# Shaping an antibody against a Rhodococcus EthD family reductase

A helical proline, its ring offering a small nonpolar surface, marks this site on an EthD family reductase from Rhodococcus. Loops and a strand lie nearby. No binder here was made or tested, so all structures and binding effects are predictions.

Target: MHTLMVLYGQPTDPDQFREYYQNTHLSIAHKLPGVRASRHSVNLAAAEGESPFIAVFEADFDSAEAMAEALSSPEGAEAVADLPNFATGGVQIVHFAAVVS

Starting antibody Fv: VH: EVQLVQSGAEVKKPGDSLKISCKGSGYKFTKNNIGWVRQKPGKGLEWMGIIYPIRSEARYSPSSLGQVSISVDKSISTAYLQWSSLKASDTAMYYCAREGHQISNMQLVLWYDYWGQGTLVTVSS VL: QSVLTQPPSVSAAPGQKVTISCSGSNSNTGIDSISWYQQLPETAPKLLIYENSKRASGIPDRFSGSKSGTSATLGITGLQTGDEADYYCGTYDYKLGLWVFGTGTKVTVL

Binder residues are labelled HC (heavy chain) or LC (light chain) and numbered sequentially along each chain. Unlabelled residues, such as that proline, Pro84, belong to the target. Each variant is built on and compared with the reference, the best design so far.

## Variant 1

Do HC Leu108 to Trp and LC Leu96 to Gly make a stronger binder, a weaker one, or neither?

Result: Weaker, by prediction. In CDR-H3, HC Leu108 packs against Leu83 and Pro84. Tryptophan instead meets Leu71, Ser72, Ala77 and Val80 in a different pose, suggesting it is too bulky for the original one. LC Gly96 also loses a faint touch on Thr12.

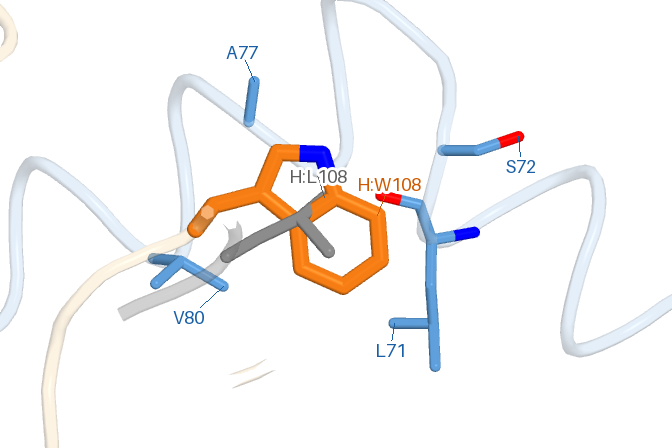
HC Leu108 to Trp near Leu71, Ser72, Ala77 and Val80, with the old binder laid onto the new pose (old side chain gray, new orange, target blue). In every panel, a dashed line is a polar contact in that particular model; the text goes by what most predictions agree on, which may be fewer bonds.

## Variant 2

True or false: with LC Gly97 to Glu, the antibody binds less well than the reference.

Result: False; predicted binding improves. This CDR-L3 glycine only grazes Thr12 and Thr88. Glutamate packs against both and Pro11, and hydrogen-bonds to both threonines and the backbones of Thr12 and Gly89. Their hydroxyls and amides likely suit a carboxylate. HC Arg59 also gains a bond to Thr12, and HC Leu108 reaches Val91. This becomes the reference.

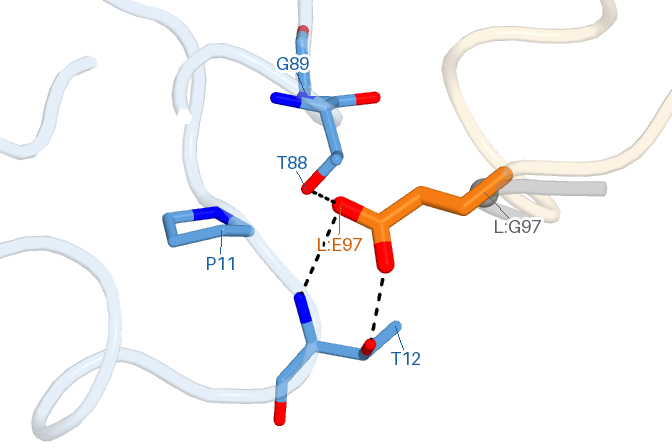
LC Gly97 to Glu beside Pro11, Thr12, Thr88 and Gly89.

## Variant 3

Do HC Arg55 to Ser and HC Leu110 to Thr hurt binding?

Result: Yes, severely, in the prediction. In CDR-H2, HC Arg55 hydrogen-bonds to Gln16 and the Asn85 backbone and lies against Tyr20, while HC Leu110 covers Pro84. Neither replacement holds a steady contact, probably for lack of reach. The bond from HC Arg59 to Thr12 also disappears.

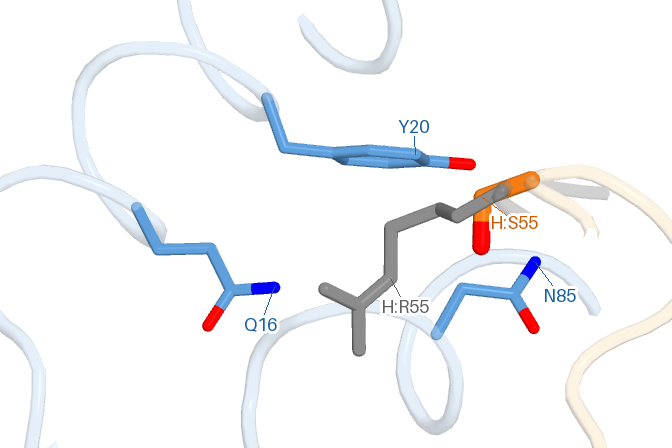
HC Arg55 to Ser near Gln16, Tyr20 and Asn85.

## Variant 4

Does HC Ile103 to Lys compromise binding?

Result: Yes, predicted binding is badly compromised. In CDR-H3, HC Ile103 nestles against Val80 and Ile93, whereas the lysine variant cannot be placed reliably. This nonpolar patch probably accommodates a charge poorly.

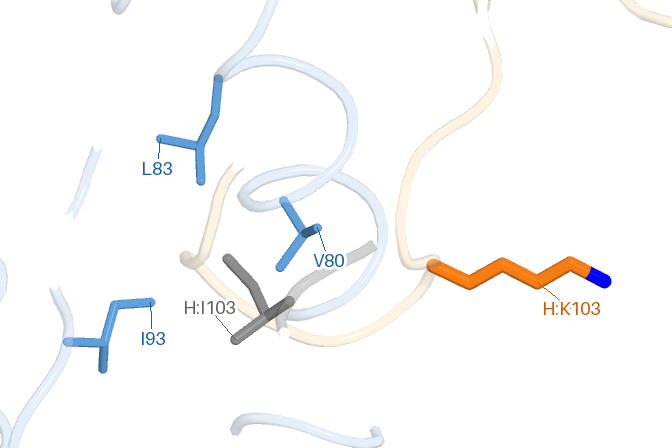
HC Ile103 to Lys, laid onto the earlier pose, near Val80, Leu83 and Ile93.

## Variant 5

Assume LC Tyr92 to Trp is introduced. Is binding predicted to drop?

Result: No, it is predicted to stay about level. Tryptophan keeps this CDR-L3 position's hydrogen bond to the Thr88 backbone and adds packing there. Either aromatic hydrogen-bond donor seems to serve. The reference stays.

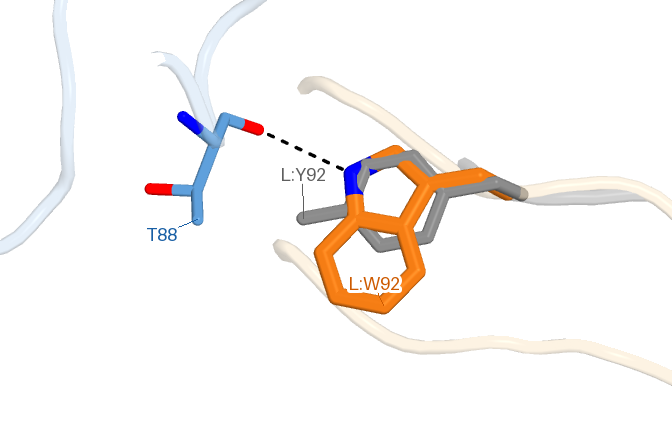
LC Tyr92 to Trp beside Thr88.

## Variant 6

Is the binder stronger, weaker or unchanged with HC Tyr52 to Glu and HC Arg55 to Glu?

Result: It is modelled as weaker. HC Glu52 retains the tyrosine's contact with Asn85 but not Thr88. HC Glu55 still meets Tyr20 and bonds to Thr24, but loses Gln16 and the Asn85 backbone, plausibly because a carboxylate cannot donate hydrogen bonds. HC Ile54 leaves Asn85, and HC Arg59 trades its Thr12 bond for packing on Thr88.

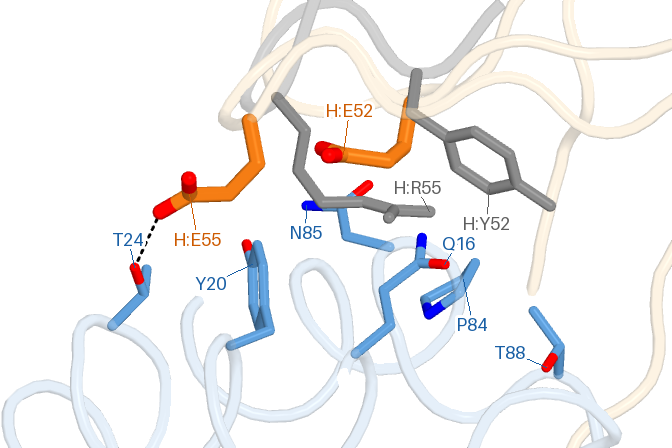
HC Tyr52 to Glu and HC Arg55 to Glu near Gln16, Tyr20, Thr24, Asn85 and Thr88.

## Variant 7

True or false: HC His101 to Tyr, HC Gln102 to Gly and HC Gln107 to Arg together weaken binding.

Result: False; computed binding improves. HC Tyr101 adds Val80 to histidine's contacts with Ala81 and Pro84, so the larger ring may cover the helix better. HC Arg107 leans on Gln92, where glutamine merely brushes Val91. HC position 102 has no steady contact either way. Credit cannot be divided, and all three changes enter the reference.

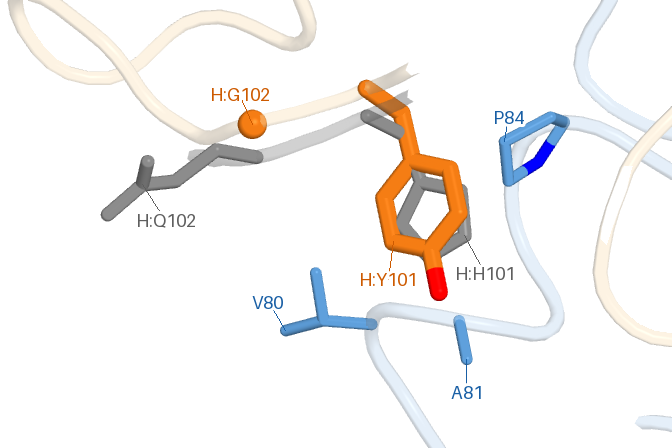
HC His101 to Tyr and HC Gln102 to Gly near Val80, Ala81 and Pro84.

## Variant 8

Do HC Glu57 to Lys, HC Arg107 to Ile and LC Tyr92 to Glu hurt binding?

Result: Yes, they are expected to. LC Glu92 lacks the bond to the Thr88 backbone, and LC Glu97 loses its bond to Gly89, suggesting a loosened grip on that loop. HC Ile107 gives up firm contact with Gln92. HC position 57 only skims Gln16 with either charge.

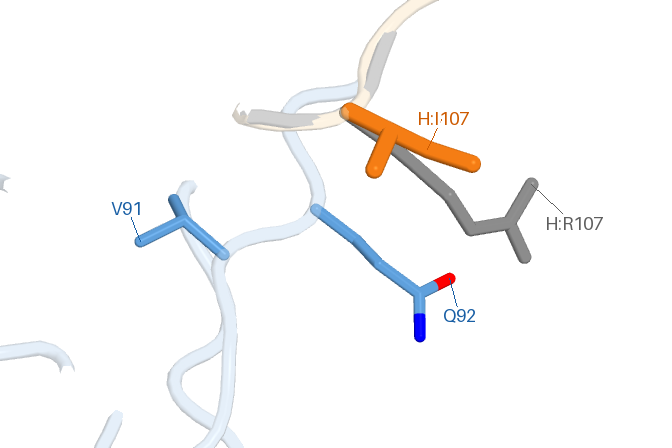
HC Arg107 to Ile beside Val91 and Gln92.

## Variant 9

Is binding compromised by HC Asn33 to Tyr and HC Glu99 to Thr?

Result: Yes, heavily, as modelled, and no dependable pose emerges. In the reference, HC Asn33 of CDR-H1 hydrogen-bonds to the Pro84 backbone, while HC Glu99 hardly reaches that proline. Tyrosine may crowd this spot, though neither change is isolated.

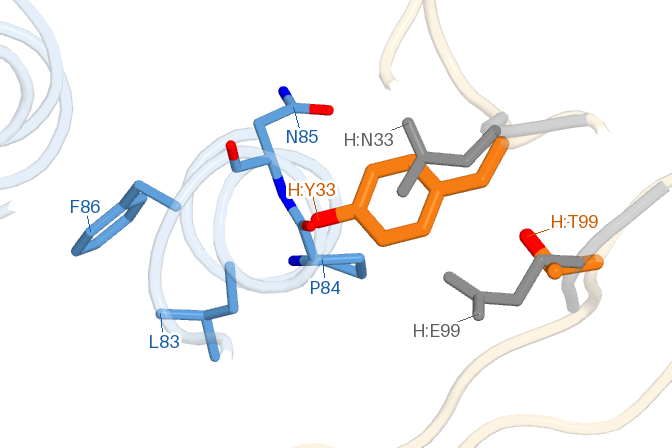
HC Asn33 to Tyr and HC Glu99 to Thr, laid onto the earlier pose, near Leu83, Pro84 and Asn85.

## Variant 10

Suppose HC Ile103 to Asn and HC Leu108 to Ile are introduced. Is binding predicted to drop?

Result: Yes, it is predicted to drop sharply, leaving the pose uncertain. Asparagine would put a polar group against Val80 and Ile93. HC Leu108 packs against Leu83 and Val91 and pairs backbones with Val91, a fit that isoleucine's earlier branch could disturb.

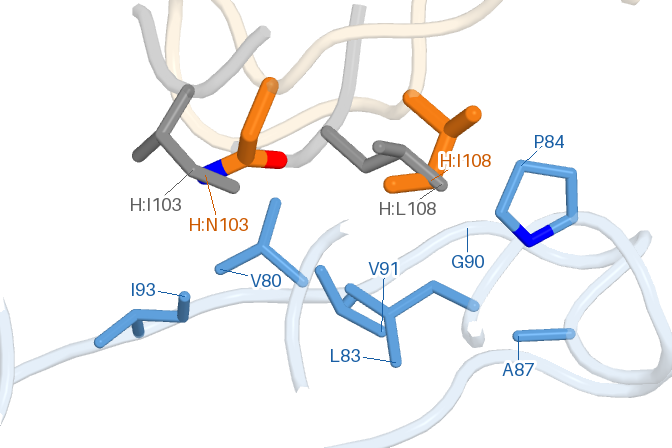
HC Ile103 to Asn and HC Leu108 to Ile near Val80, Leu83, Val91 and Ile93.

## Variant 11

Stronger, weaker or unchanged: where do HC Ile103 to Val, LC Tyr94 to Asn and LC Glu97 to Asp belong?

Result: Much weaker, by prediction, with no trustworthy pose. Each change shrinks a contacting side chain: HC Ile103 at Val80 and Ile93, LC Tyr94 over Gly89 and Gly90, and LC Glu97 between Thr12 and Thr88. Reach may matter even when chemistry is conserved, but the effects are inseparable.

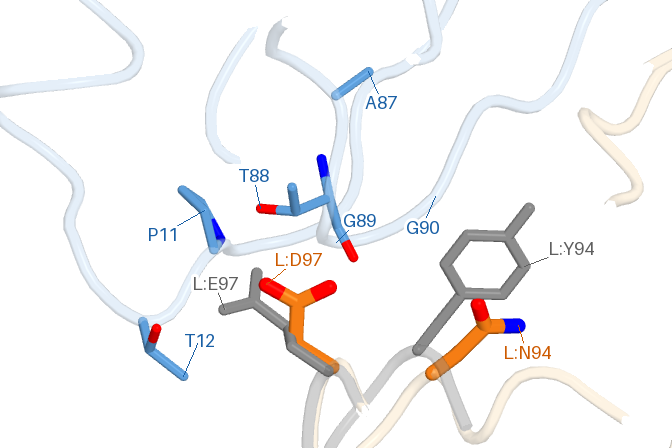
LC Tyr94 to Asn and LC Glu97 to Asp, laid onto the earlier pose, near Thr12, Thr88, Gly89 and Gly90.

## Variant 12

True or false: with HC Arg55 to Tyr and LC Tyr92 to Arg, the antibody no longer binds as well.

Result: True; predicted binding is far poorer. HC Tyr55 keeps arginine's packing and its bond to the Asn85 backbone, but loses the Gln16 bond. LC Arg92 still bonds to the Thr88 backbone, while LC Glu97 lets go of Gly89. These modest losses do not fully explain the fall.

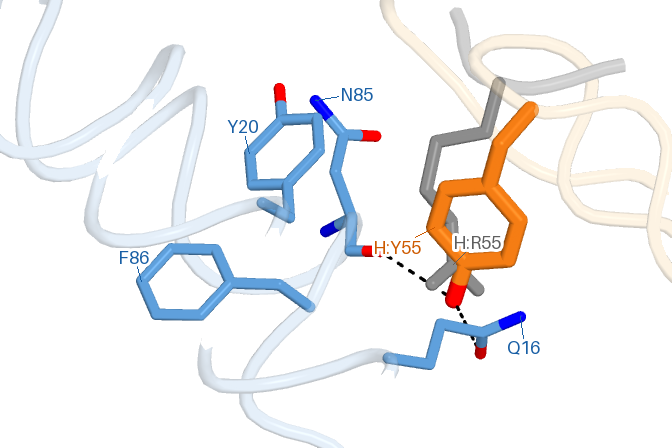
HC Arg55 to Tyr beside Gln16, Tyr20 and Asn85.

## Variant 13

Do HC Arg107 to Lys and LC Tyr92 to Leu hurt binding?

Result: Yes, the computed loss is large. HC Lys107 preserves contact with Gln92. LC Leu92, having no side-chain donor, loses Thr88, and LC Glu97 again loses Gly89. The CDR-L3 change is the likelier cause.

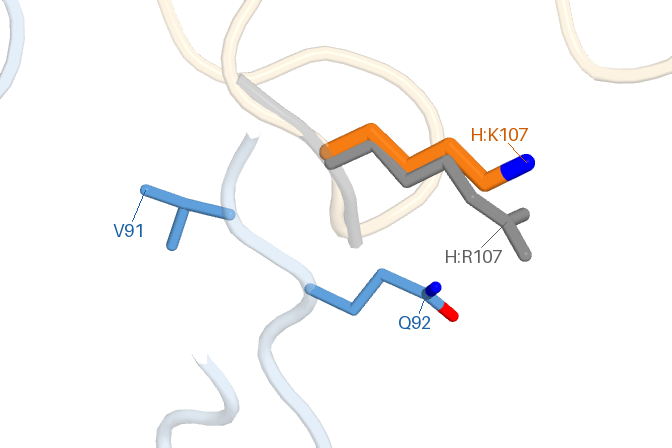
HC Arg107 to Lys beside Val91 and Gln92.

## Variant 14

Do HC Asn33 to His, HC Ile54 to Tyr and LC Glu97 to Asn compromise binding?

Result: Yes, greatly, in the model, which finds no convincing pose. Larger side chains might disturb HC Asn33's bond to Pro84 and HC Ile54's fit against Tyr20 and Asn85. LC Asn97 lacks glutamate's length and charge for bridging Thr12 and Thr88. Any of these could contribute.

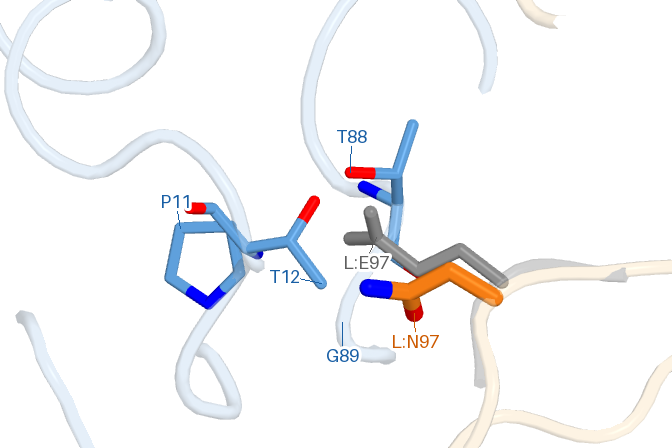
LC Glu97 to Asn, laid onto the earlier pose, near Pro11, Thr12, Thr88 and Gly89.

## Variant 15

Assume HC Arg107 to Gln and LC Tyr94 to Phe are introduced. Is binding predicted to drop?

Result: No, it is predicted to rise. LC Phe94 covers Gly89 and Gly90 as tyrosine does, so the hydroxyl appears dispensable. The restored HC Gln107 exchanges packing on Gln92 for light touches there and on Val91. The contacts do not explain the gain. Both changes enter the reference.

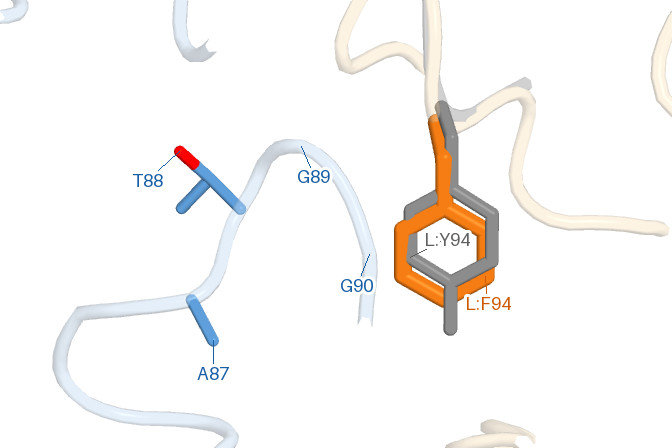
LC Tyr94 to Phe beside Thr88, Gly89 and Gly90.

## Variant 16

Does HC Met106 to Asn give a stronger binder, a weaker one, or neither?

Result: Neither; predicted binding is about the same. Asparagine loses methionine's packing against Ile93 but keeps the backbone-to-backbone hydrogen bond, which seems the more important contact. The reference stays.

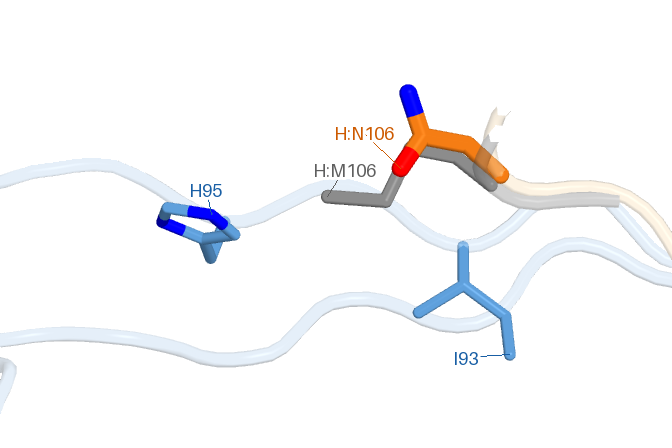
HC Met106 to Asn near Ile93 and His95.

## Variant 17

True or false: with LC Phe94 to Ile, the antibody binds less well than the reference.

Result: True, according to the prediction. Isoleucine keeps Gly89 but loses Gly90. Glycines leave their backbone exposed, and a flat ring probably covers it better than a branched side chain.

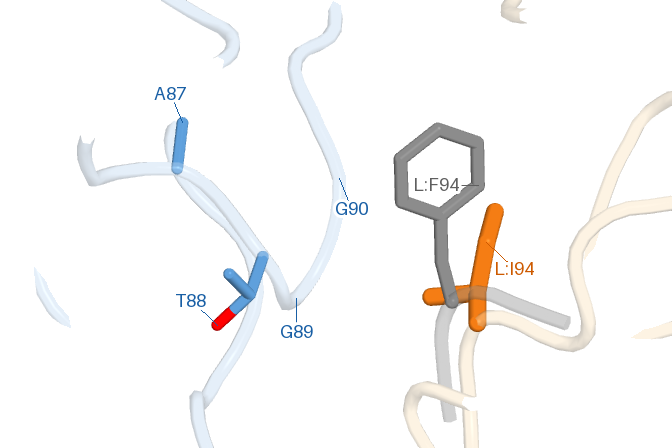
LC Phe94 to Ile beside Thr88, Gly89 and Gly90.

## What this target wants

Variant 15 is the best design, with a confidently modelled interface and predicted binding far better than at the start. It carries HC His101 to Tyr, HC Gln102 to Gly, LC Tyr94 to Phe and LC Gly97 to Glu.

Final design: VH: EVQLVQSGAEVKKPGDSLKISCKGSGYKFTKNNIGWVRQKPGKGLEWMGIIYPIRSEARYSPSSLGQVSISVDKSISTAYLQWSSLKASDTAMYYCAREGYGISNMQLVLWYDYWGQGTLVTVSS VL: QSVLTQPPSVSAAPGQKVTISCSGSNSNTGIDSISWYQQLPETAPKLLIYENSKRASGIPDRFSGSKSGTSATLGITGLQTGDEADYYCGTYDFKLELWVFGTGTKVTVL

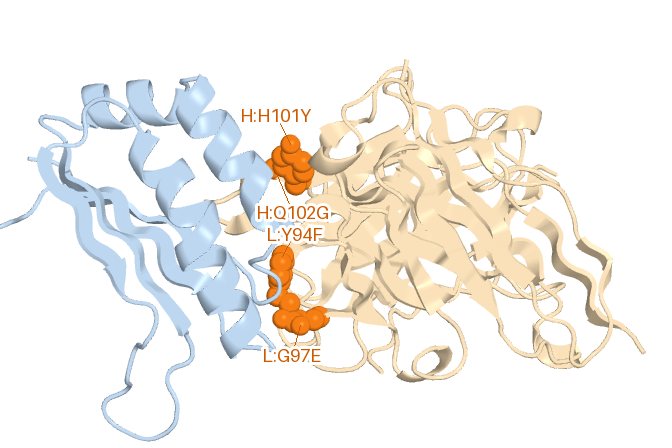
The final complex, with the target pale blue, the binder pale orange and side chains that differ from the start as orange spheres.

At the target's loops, the predictions favor glutamate at LC 97 to bridge Thr12 and Thr88, an aromatic donor at LC 92 for the Thr88 backbone, and a flat ring at LC 94 over Gly89 and Gly90.

Along the Pro84 helix and neighboring strand, they favor nonpolar packing from HC Tyr101, HC Ile103, HC Leu108 and HC Leu110, with backbone pairing at HC 106 and HC 108. HC Asn33 and HC Arg55 supply hydrogen bonds to the Pro84 and Asn85 backbones, and the arginine also holds Gln16.

They disfavor lysine at HC 103 and isoleucine at LC 94. On the less certain evidence of combined changes, they also disfavor extra bulk at HC 33 or HC 108, shorter side chains at LC 97, nonaromatic residues at LC 92, and replacing HC Arg55.